Client: What chemical problem does the DUF2505 domain-containing protein from Gordonia jinhuaensis pose for a binder?

Consultant: The site combines an exposed strand edge, which offers backbone hydrogen bonds, with a greasy groove containing scattered charges. A binder has to cover the hydrophobic surface without stranding polar groups. All structures and outcomes here are computed, so real binding may differ.

Client: I have a 68-residue minibinder, and every mutation I raise is in that chain.

Target: MPIADYWRVLRTSSYWTDLAAGMPTPTSVEEVDIDDGIVDVTLVHTIPEANLPSVVTKIRPGDLLITRTISWRNAVGSLDGEFTATVQGAPASAEGTATVHNSGEGSVEELSGKASVGIPFLGSKIEAMIVENLDELFDSEARVTDEWYTEHRSELAG

Starting binder: SFFFVLFFLFLLLRFTISDFESAARRGSDDDDVEITATFEVLGTYVSEDDGERWYIVDFKLRLTSRRR

Predicted structure:
């Protein structure tokens, strides 16, 4: 799909309400601001507690509310984006940038960002071990999380 | 803990991929659209900011749409 068609979809306000209504988890459109060359959207996703893994609900009981902001700009030859995401009642957030450009008969979106989670003080020896082994710990838990997500993806977002 | 960070990140990626796929399919009359996603972790580290410690994951996601 050419980026001109992609831009046309993004600047259609009914697209965002249709997207939200079609999500398998409750999704609301909190804000849509469409101007010449700019689209700003705020979405809130609710993951019911029953659909969360127990390791998550033990840390943070209740429904999980995720607020995403997306800002797109038509920069002629590319679409440039900025995004944020936050979790209600948890010290977790993400932010970054994206670009969409034509590639042959299709398109490519390239997104770069960072995700951050606050940690409590655990003690200097324990924290030093965690810092020195972050890549291994991340890889180990990523594999477990990916297996869970693959098994439950239809229940979360379709 | 690390699981919460990873779970949050996977949800974010899932929503981002879904957004891209939805827009690509609505902008096309052809249901034969292929979506490819490549995810890469660029680095993980701990940062101190305003007296608090943060696990930070730098990442990159590449999404491609094309006709089959």
């Amino acid at each position: 799909m050419p980026i001109a068609d992609y831009w046309r979809v993004l600047r259609t306000s009914s697209y965002w309400t249709d997207l939200a209504a079609g999500m398998p988890t409750p999704t609301s459109v909190e804000e849509v601001d469409i101007d010449d060359g700019i689209v700003d959207v705020t979405l809130v996703h609710t993951i019911p507690e029953a659909n969360l893994p127990s390791v998550v609900t033990k840390i943070r009981p209740g429904d999980l509310l995720i607020t995403r902001t997306i800002s797109w700009r038509n920069a002629v030859g590319s679409l440039d984006g900025e995004f944020t995401a936050t979790v209600q009642g948890a010290p977790a957030s993400a932010e970054g940038t994206a670009t969409v450009h034509n590639s042959g008969e299709g398109s490519v979106e390239e997104l770069s960002g960072k995700a951050s989670v606050g940690i409590p003080f655990l003690g200097s020896k324990i924290e030093a071990m965690i810092v020195e082994n972050l890549d291994e710990l991340f890889d180990s838990e990523a594999r477990v999380t990916d297996e869970w997500y693959t098994e439950h993806r239809s229940e979360l977002a379709g | 803990s690390f699981f919460f960070v990873l779970f949050f990140l996977f949800l974010l990626l899932r929503f981002t991929i879904s957004d891209f796929e939805s827009a690509a399919r609505r902008g096309s009359d052809d249901d034969d659209v292929e979506i490819t996603a490549t995810f890469e972790v660029l680095g993980t580290y701990v940062s101190e900011d305003d007296g608090e410690r943060w696990y930070i994951v730098d990442f990159k996601l590449r999404l491609t749409s094309r006709r089959r």

What does Ala24Leu + Leu63Asn do?

Consultant: Predicted affinity decreases. Leu24 reaches target Tyr6, while Asn63 keeps its backbone pairing with target Glu109 but trades packing for a hydrogen bond. Neither can be blamed alone, and the starting design remains the running best.

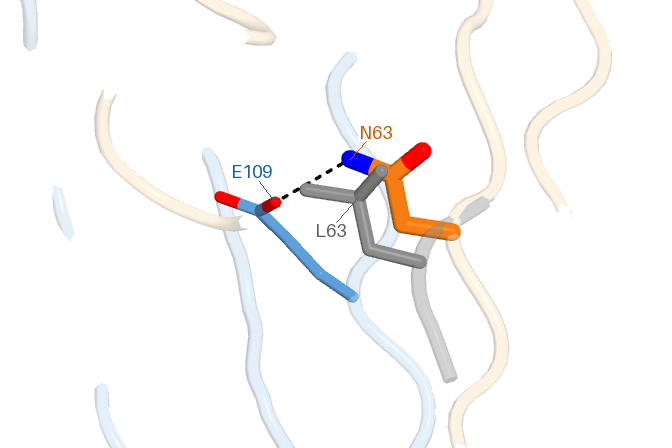
Leu63Asn beside target Glu109, with the old side chain gray, the new one orange and target residues blue. The close-ups each come from a single predicted structure, whose polar contacts are dashed; a bond that most other predictions lack is treated as absent in the text.

Client: And Val41Pro + Tyr55Trp + Phe59Asn?

Consultant: The modelled interaction gets weaker. Pro41 still meets target Phe138, and Trp55 exchanges target Leu134 for Val131. Asn59 adds a hydrogen bond but loses target Leu111 and Lys114, perhaps leaving hydrophobic surface uncovered.

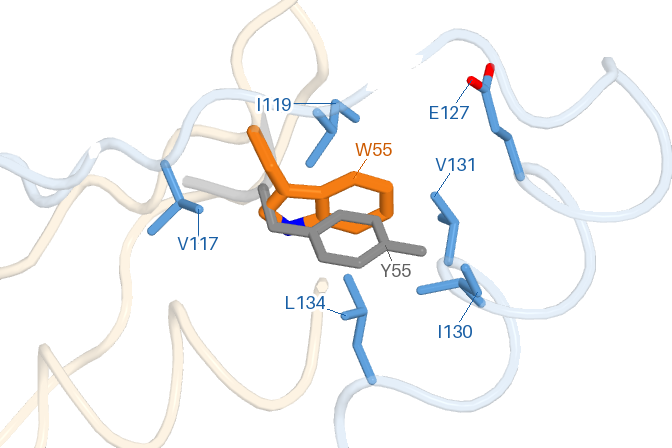
Tyr55Trp near target Ile119, Ile130, Val131 and Leu134.

Client: What about Arg26Ala + Thr44Ser?

Consultant: Predicted affinity decreases sharply, and the binder cannot be placed reliably. Arg26 originally lies against target Val9 and Tyr15 and forms a salt bridge with Asp18, which alanine cannot do. Serine might preserve Thr44's hydrogen bond to target Asp135.

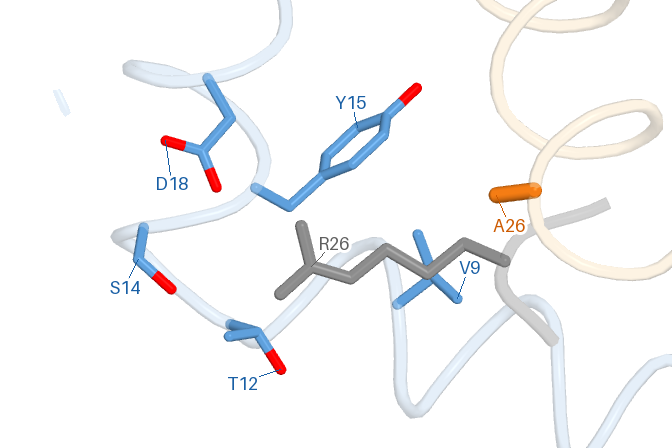
Arg26Ala near target Val9, Tyr15 and Asp18.

Client: Phe8Met + Thr16Asp + Arg26Tyr?

Consultant: This is computed to be highly unfavorable, again with no dependable binding geometry. It removes Arg26's charge and Phe8's ring, which covers target Ala85, Val87 and Ala92. Asp16 may also be repelled by target Glu109.

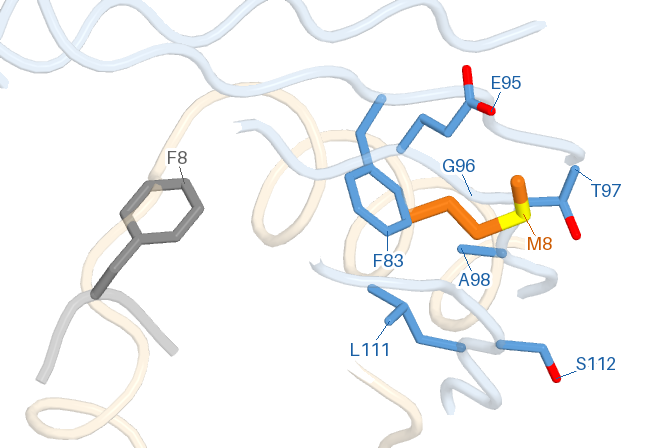
Phe8Met overlaid on the earlier pose, with target Phe83 and Leu111.

Client: How does Phe4Ala + Gly27Ala + Val57Ala fare?

Consultant: Predicted affinity increases, making this the running best. The binder shifts, and Ala4 meets target Val117 instead of Val56, Leu64 and Ala90. Ala27 settles against target Met1 and Asp5, while Ala57 loses target Phe138 but stays paired with Ala115. Less bulk may let the helix reseat, and alanine favors a helix more than glycine does.

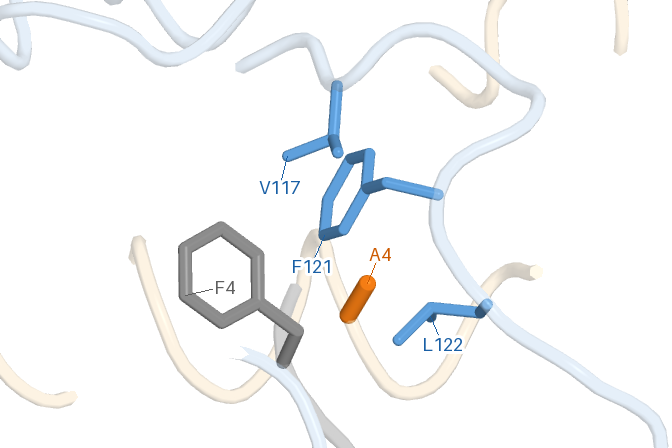
Phe4Ala near target Val117, with the old binder overlaid on the new pose.

Client: From there, Arg25Glu + Lys60Phe + Arg62Phe?

Consultant: The modelled interaction gets much weaker, and the placement becomes uncertain. Arg25 only grazes the target, but Lys60 rests on target Ser112 and Arg62 pairs with target Glu110. Losing three positive charges plausibly hurts against this acidic protein.

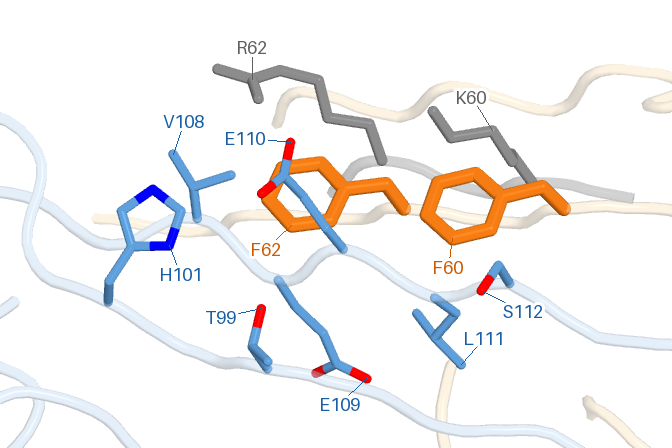
Arg62Phe and Lys60Phe overlaid on the earlier pose, near target Val108, Glu110 and Ser112.

Client: Phe15Ser + Phe20Ile?

Consultant: Predicted affinity decreases steeply as the binder moves. Ser15 hydrogen-bonds to target Arg68 but gives up the ring's contacts with Met23 and His45. Ile20 keeps target Tyr6 and loses Glu109. The smaller side chains probably underfill the groove.

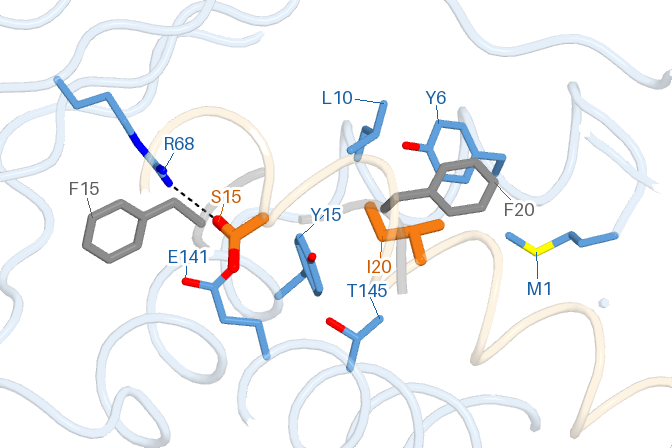
Phe15Ser and Phe20Ile with target Tyr6 and Arg68.

Client: What happens with Arg14Ser + Arg26Phe + Leu61His?

Consultant: The change is computed to be strongly unfavorable, and the binder is displaced. His61 retains leucine's contacts with target Leu111, but the salt bridges from Arg14 to target Glu141 and from Arg26 to target Asp18 disappear. Phe26 still touches Val9 and Tyr15 on the target, suggesting that packing cannot replace charge there.

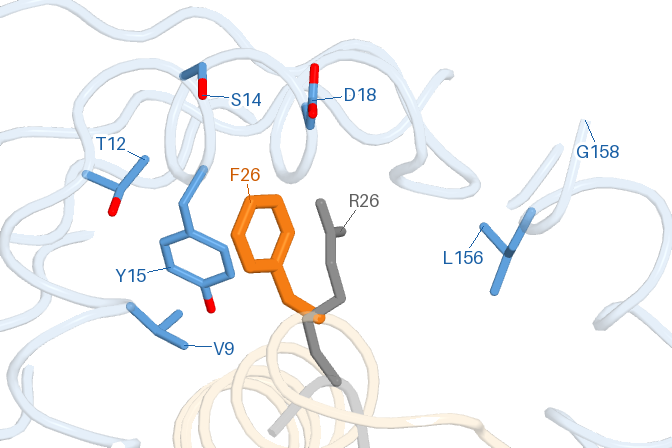
Arg26Phe beside target Val9, Tyr15 and Asp18.

Client: Leu9Ile + Phe59Tyr?

Consultant: The modelled interaction gets weaker. Ile9 keeps target Ala115, and Tyr59 trades target Phe83 for Leu111. The contacts explain little, though burying a hydroxyl or putting a beta-branched residue in a helix can be costly.

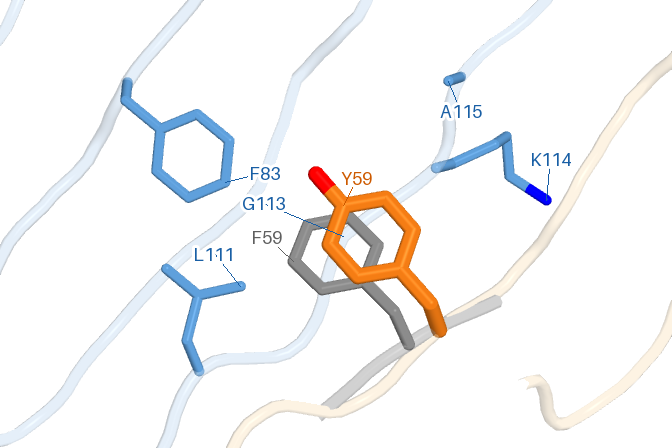
Phe59Tyr among target Phe83, Leu111, Gly113 and Lys114.

Client: Ile17Thr + Glu21Leu?

Consultant: There is a large decrease in predicted affinity. Thr17 loses a faint contact with target Thr145, Leu21 gains target Tyr149, and the binder repositions. These local changes don't account for so big an effect.

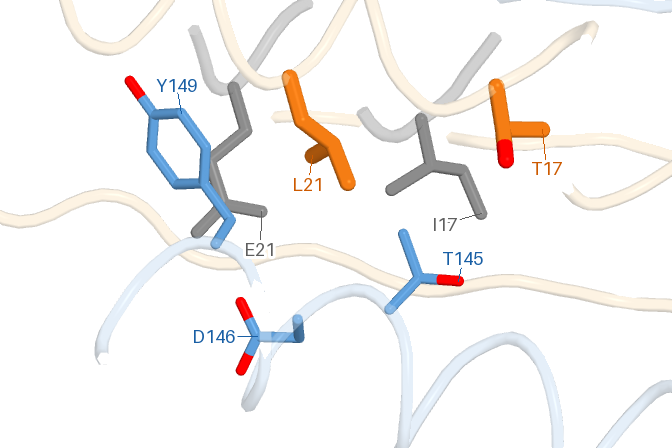
Glu21Leu and Ile17Thr near target Thr145 and Tyr149.

Client: How about Phe3Leu + Phe15Leu + Tyr45Leu?

Consultant: That is computed to be unfavorable. Leu3 moves from target Leu134 to Val55 and Ile130, and Leu45 loses tyrosine's hydrogen bond to target Lys114. Leu15 keeps phenylalanine's neighbors, though it may fill the space less fully.

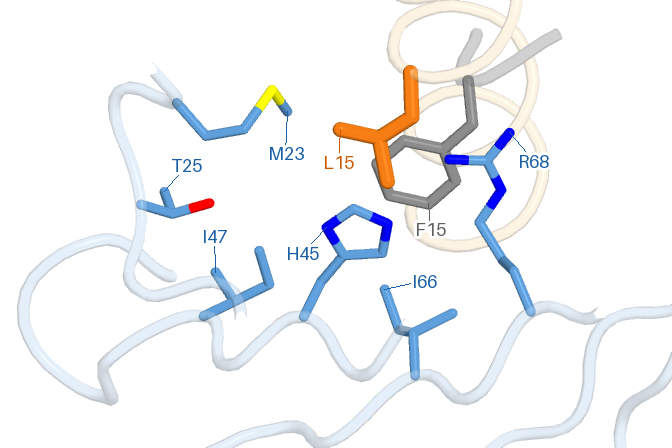
Phe15Leu among target Met23, His45 and Arg68.

Client: Phe59Ser + Ser65Leu?

Consultant: The modelled interaction gets far weaker, with no trustworthy arrangement of the chains. Serine can hardly replace Phe59's ring against target Phe83, and leucine removes the hydroxyl with which Ser65 bonds to target Ser107.

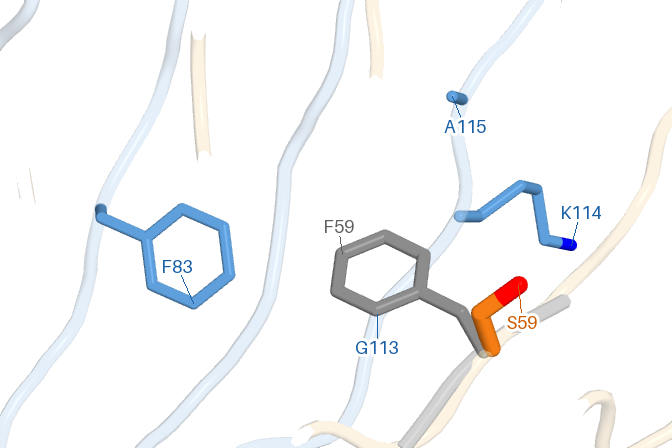
Phe59Ser overlaid on the earlier pose, near target Phe83, Gly113 and Lys114.

Client: And Ala23Leu + Glu52Gly?

Consultant: The modelled interaction gets stronger, so this becomes the running best. Leu23 keeps alanine's contact with target Tyr6 and backbone hydrogen bond to Tyr15, and adds packing against Val9, Leu10 and Tyr15. Filling that hydrophobic pocket is the likelier cause, since Glu52 has no lasting contact and Gly52 merely brushes the target.

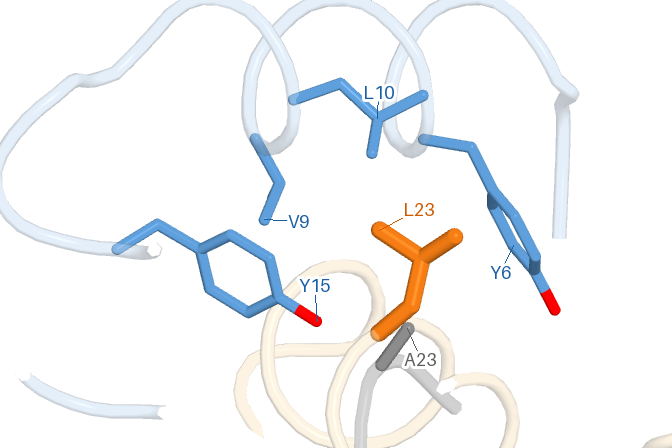
Ala23Leu among target Tyr6, Val9, Leu10 and Tyr15.

Client: On that design, Ala4Met + Asp19Phe?

Consultant: Predicted affinity decreases. Met4 leaves target Val117 for Ile130. Phe19 reaches target Tyr15, Trp16, Leu19 and Trp72, but sacrifices aspartate's salt bridge to target Arg68, which may leave that charge uncompensated.

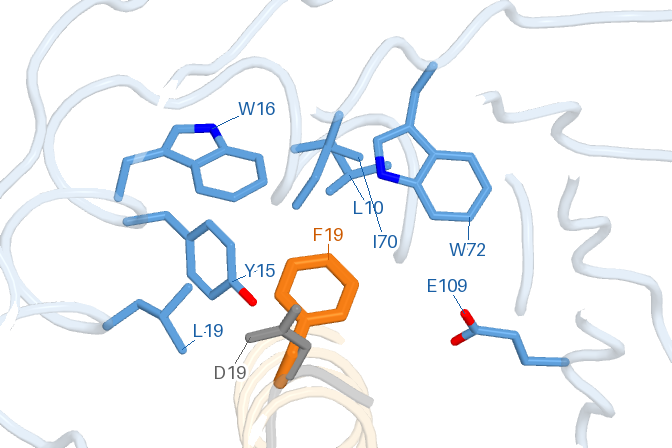
Asp19Phe near target Tyr15, Trp16, Leu19 and Trp72.

Client: Asp19Tyr + Ile56Thr + Ser65Leu?

Consultant: These are computed to be very unfavorable together. Tyr19 hydrogen-bonds to target Trp72 and Thr56 to target Ser116, yet the salt bridge to target Arg68 is gone. Leu65 keeps its backbone pairing with target Ser107 but loses serine's other hydrogen bonds, including one to target Tyr6.

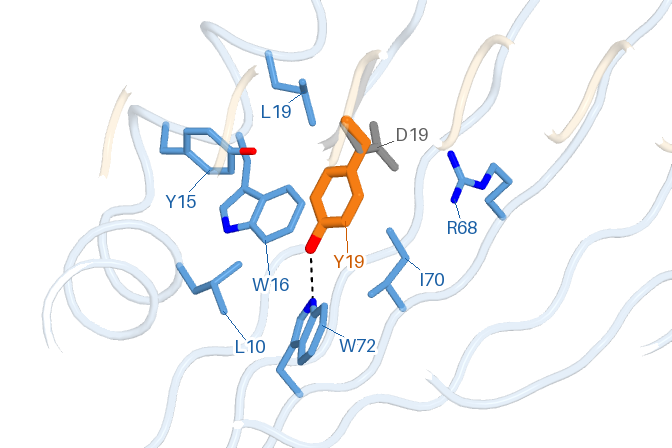
Asp19Tyr near target Tyr15, Arg68 and Trp72.

Client: Thr16Phe + Ser18Phe + Ser65Ala?

Consultant: Predicted affinity increases, giving a new running best. Phe16 adds target Phe83 to threonine's contact with Leu111. Phe18 spreads from target Met23 onto Leu19, Gly22 and Pro24, so both rings plausibly bury more hydrophobic surface. Ala65 loses the same hydrogen bonds as Leu65, hinting that leucine's bulk, or its accompanying mutations, matters more than the missing hydroxyl.

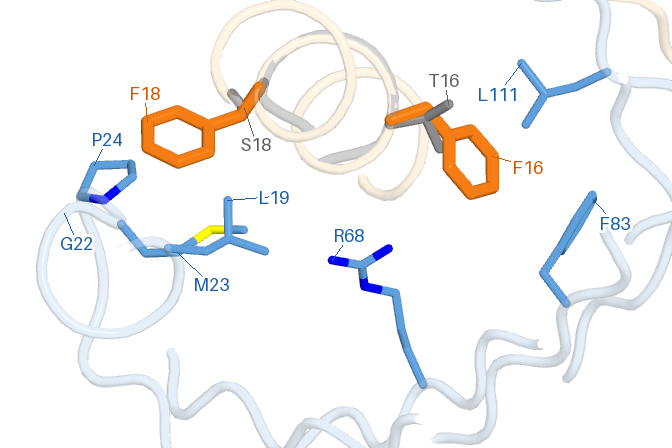
Ser18Phe and Thr16Phe with target Leu19, Met23, Pro24, Phe83 and Leu111.

Client: Which design is best overall?

Consultant: That variant, carrying Phe4Ala + Thr16Phe + Ser18Phe + Ala23Leu + Gly27Ala + Glu52Gly + Val57Ala + Ser65Ala. Its modelled interaction is far stronger than the starting design's, and its interface is confidently predicted.

Final binder: SFFAVLFFLFLLLRFFIFDFESLARRASDDDDVEITATFEVLGTYVSEDDGGRWYIADFKLRLTARRR

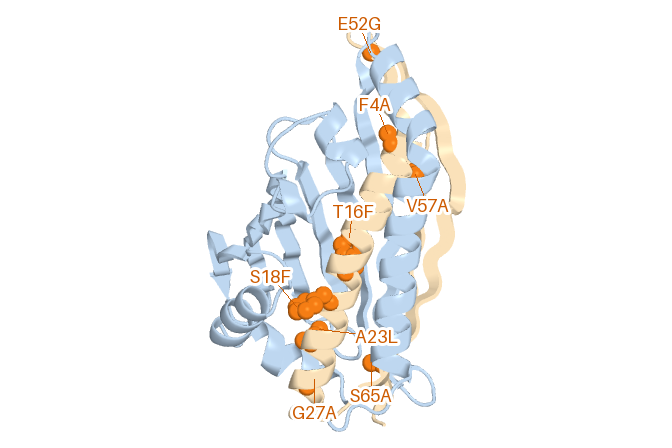
The final complex, with the target pale blue, the binder pale orange and side chains that differ from the start as orange spheres.

Client: So what does this target want from a binder?

Consultant: The predictions favor a strand, binder positions 53 to 65, paired along target Ser107 to Ile119, beside a helix that fills the groove. Mutations come in groups, so individual preferences are inferences. On the binder, they point to phenylalanine at 8, 15, 16, 18, 20 and 59, leucine at 23, and small residues at 4, 57 and 65. They also favor keeping Asp19, Arg26 and Arg62 opposite target Arg68, Asp18 and Glu110. What they discourage is exchanging those salt bridges for aromatic contacts, or replacing the rings at 15 and 59 with small polar side chains.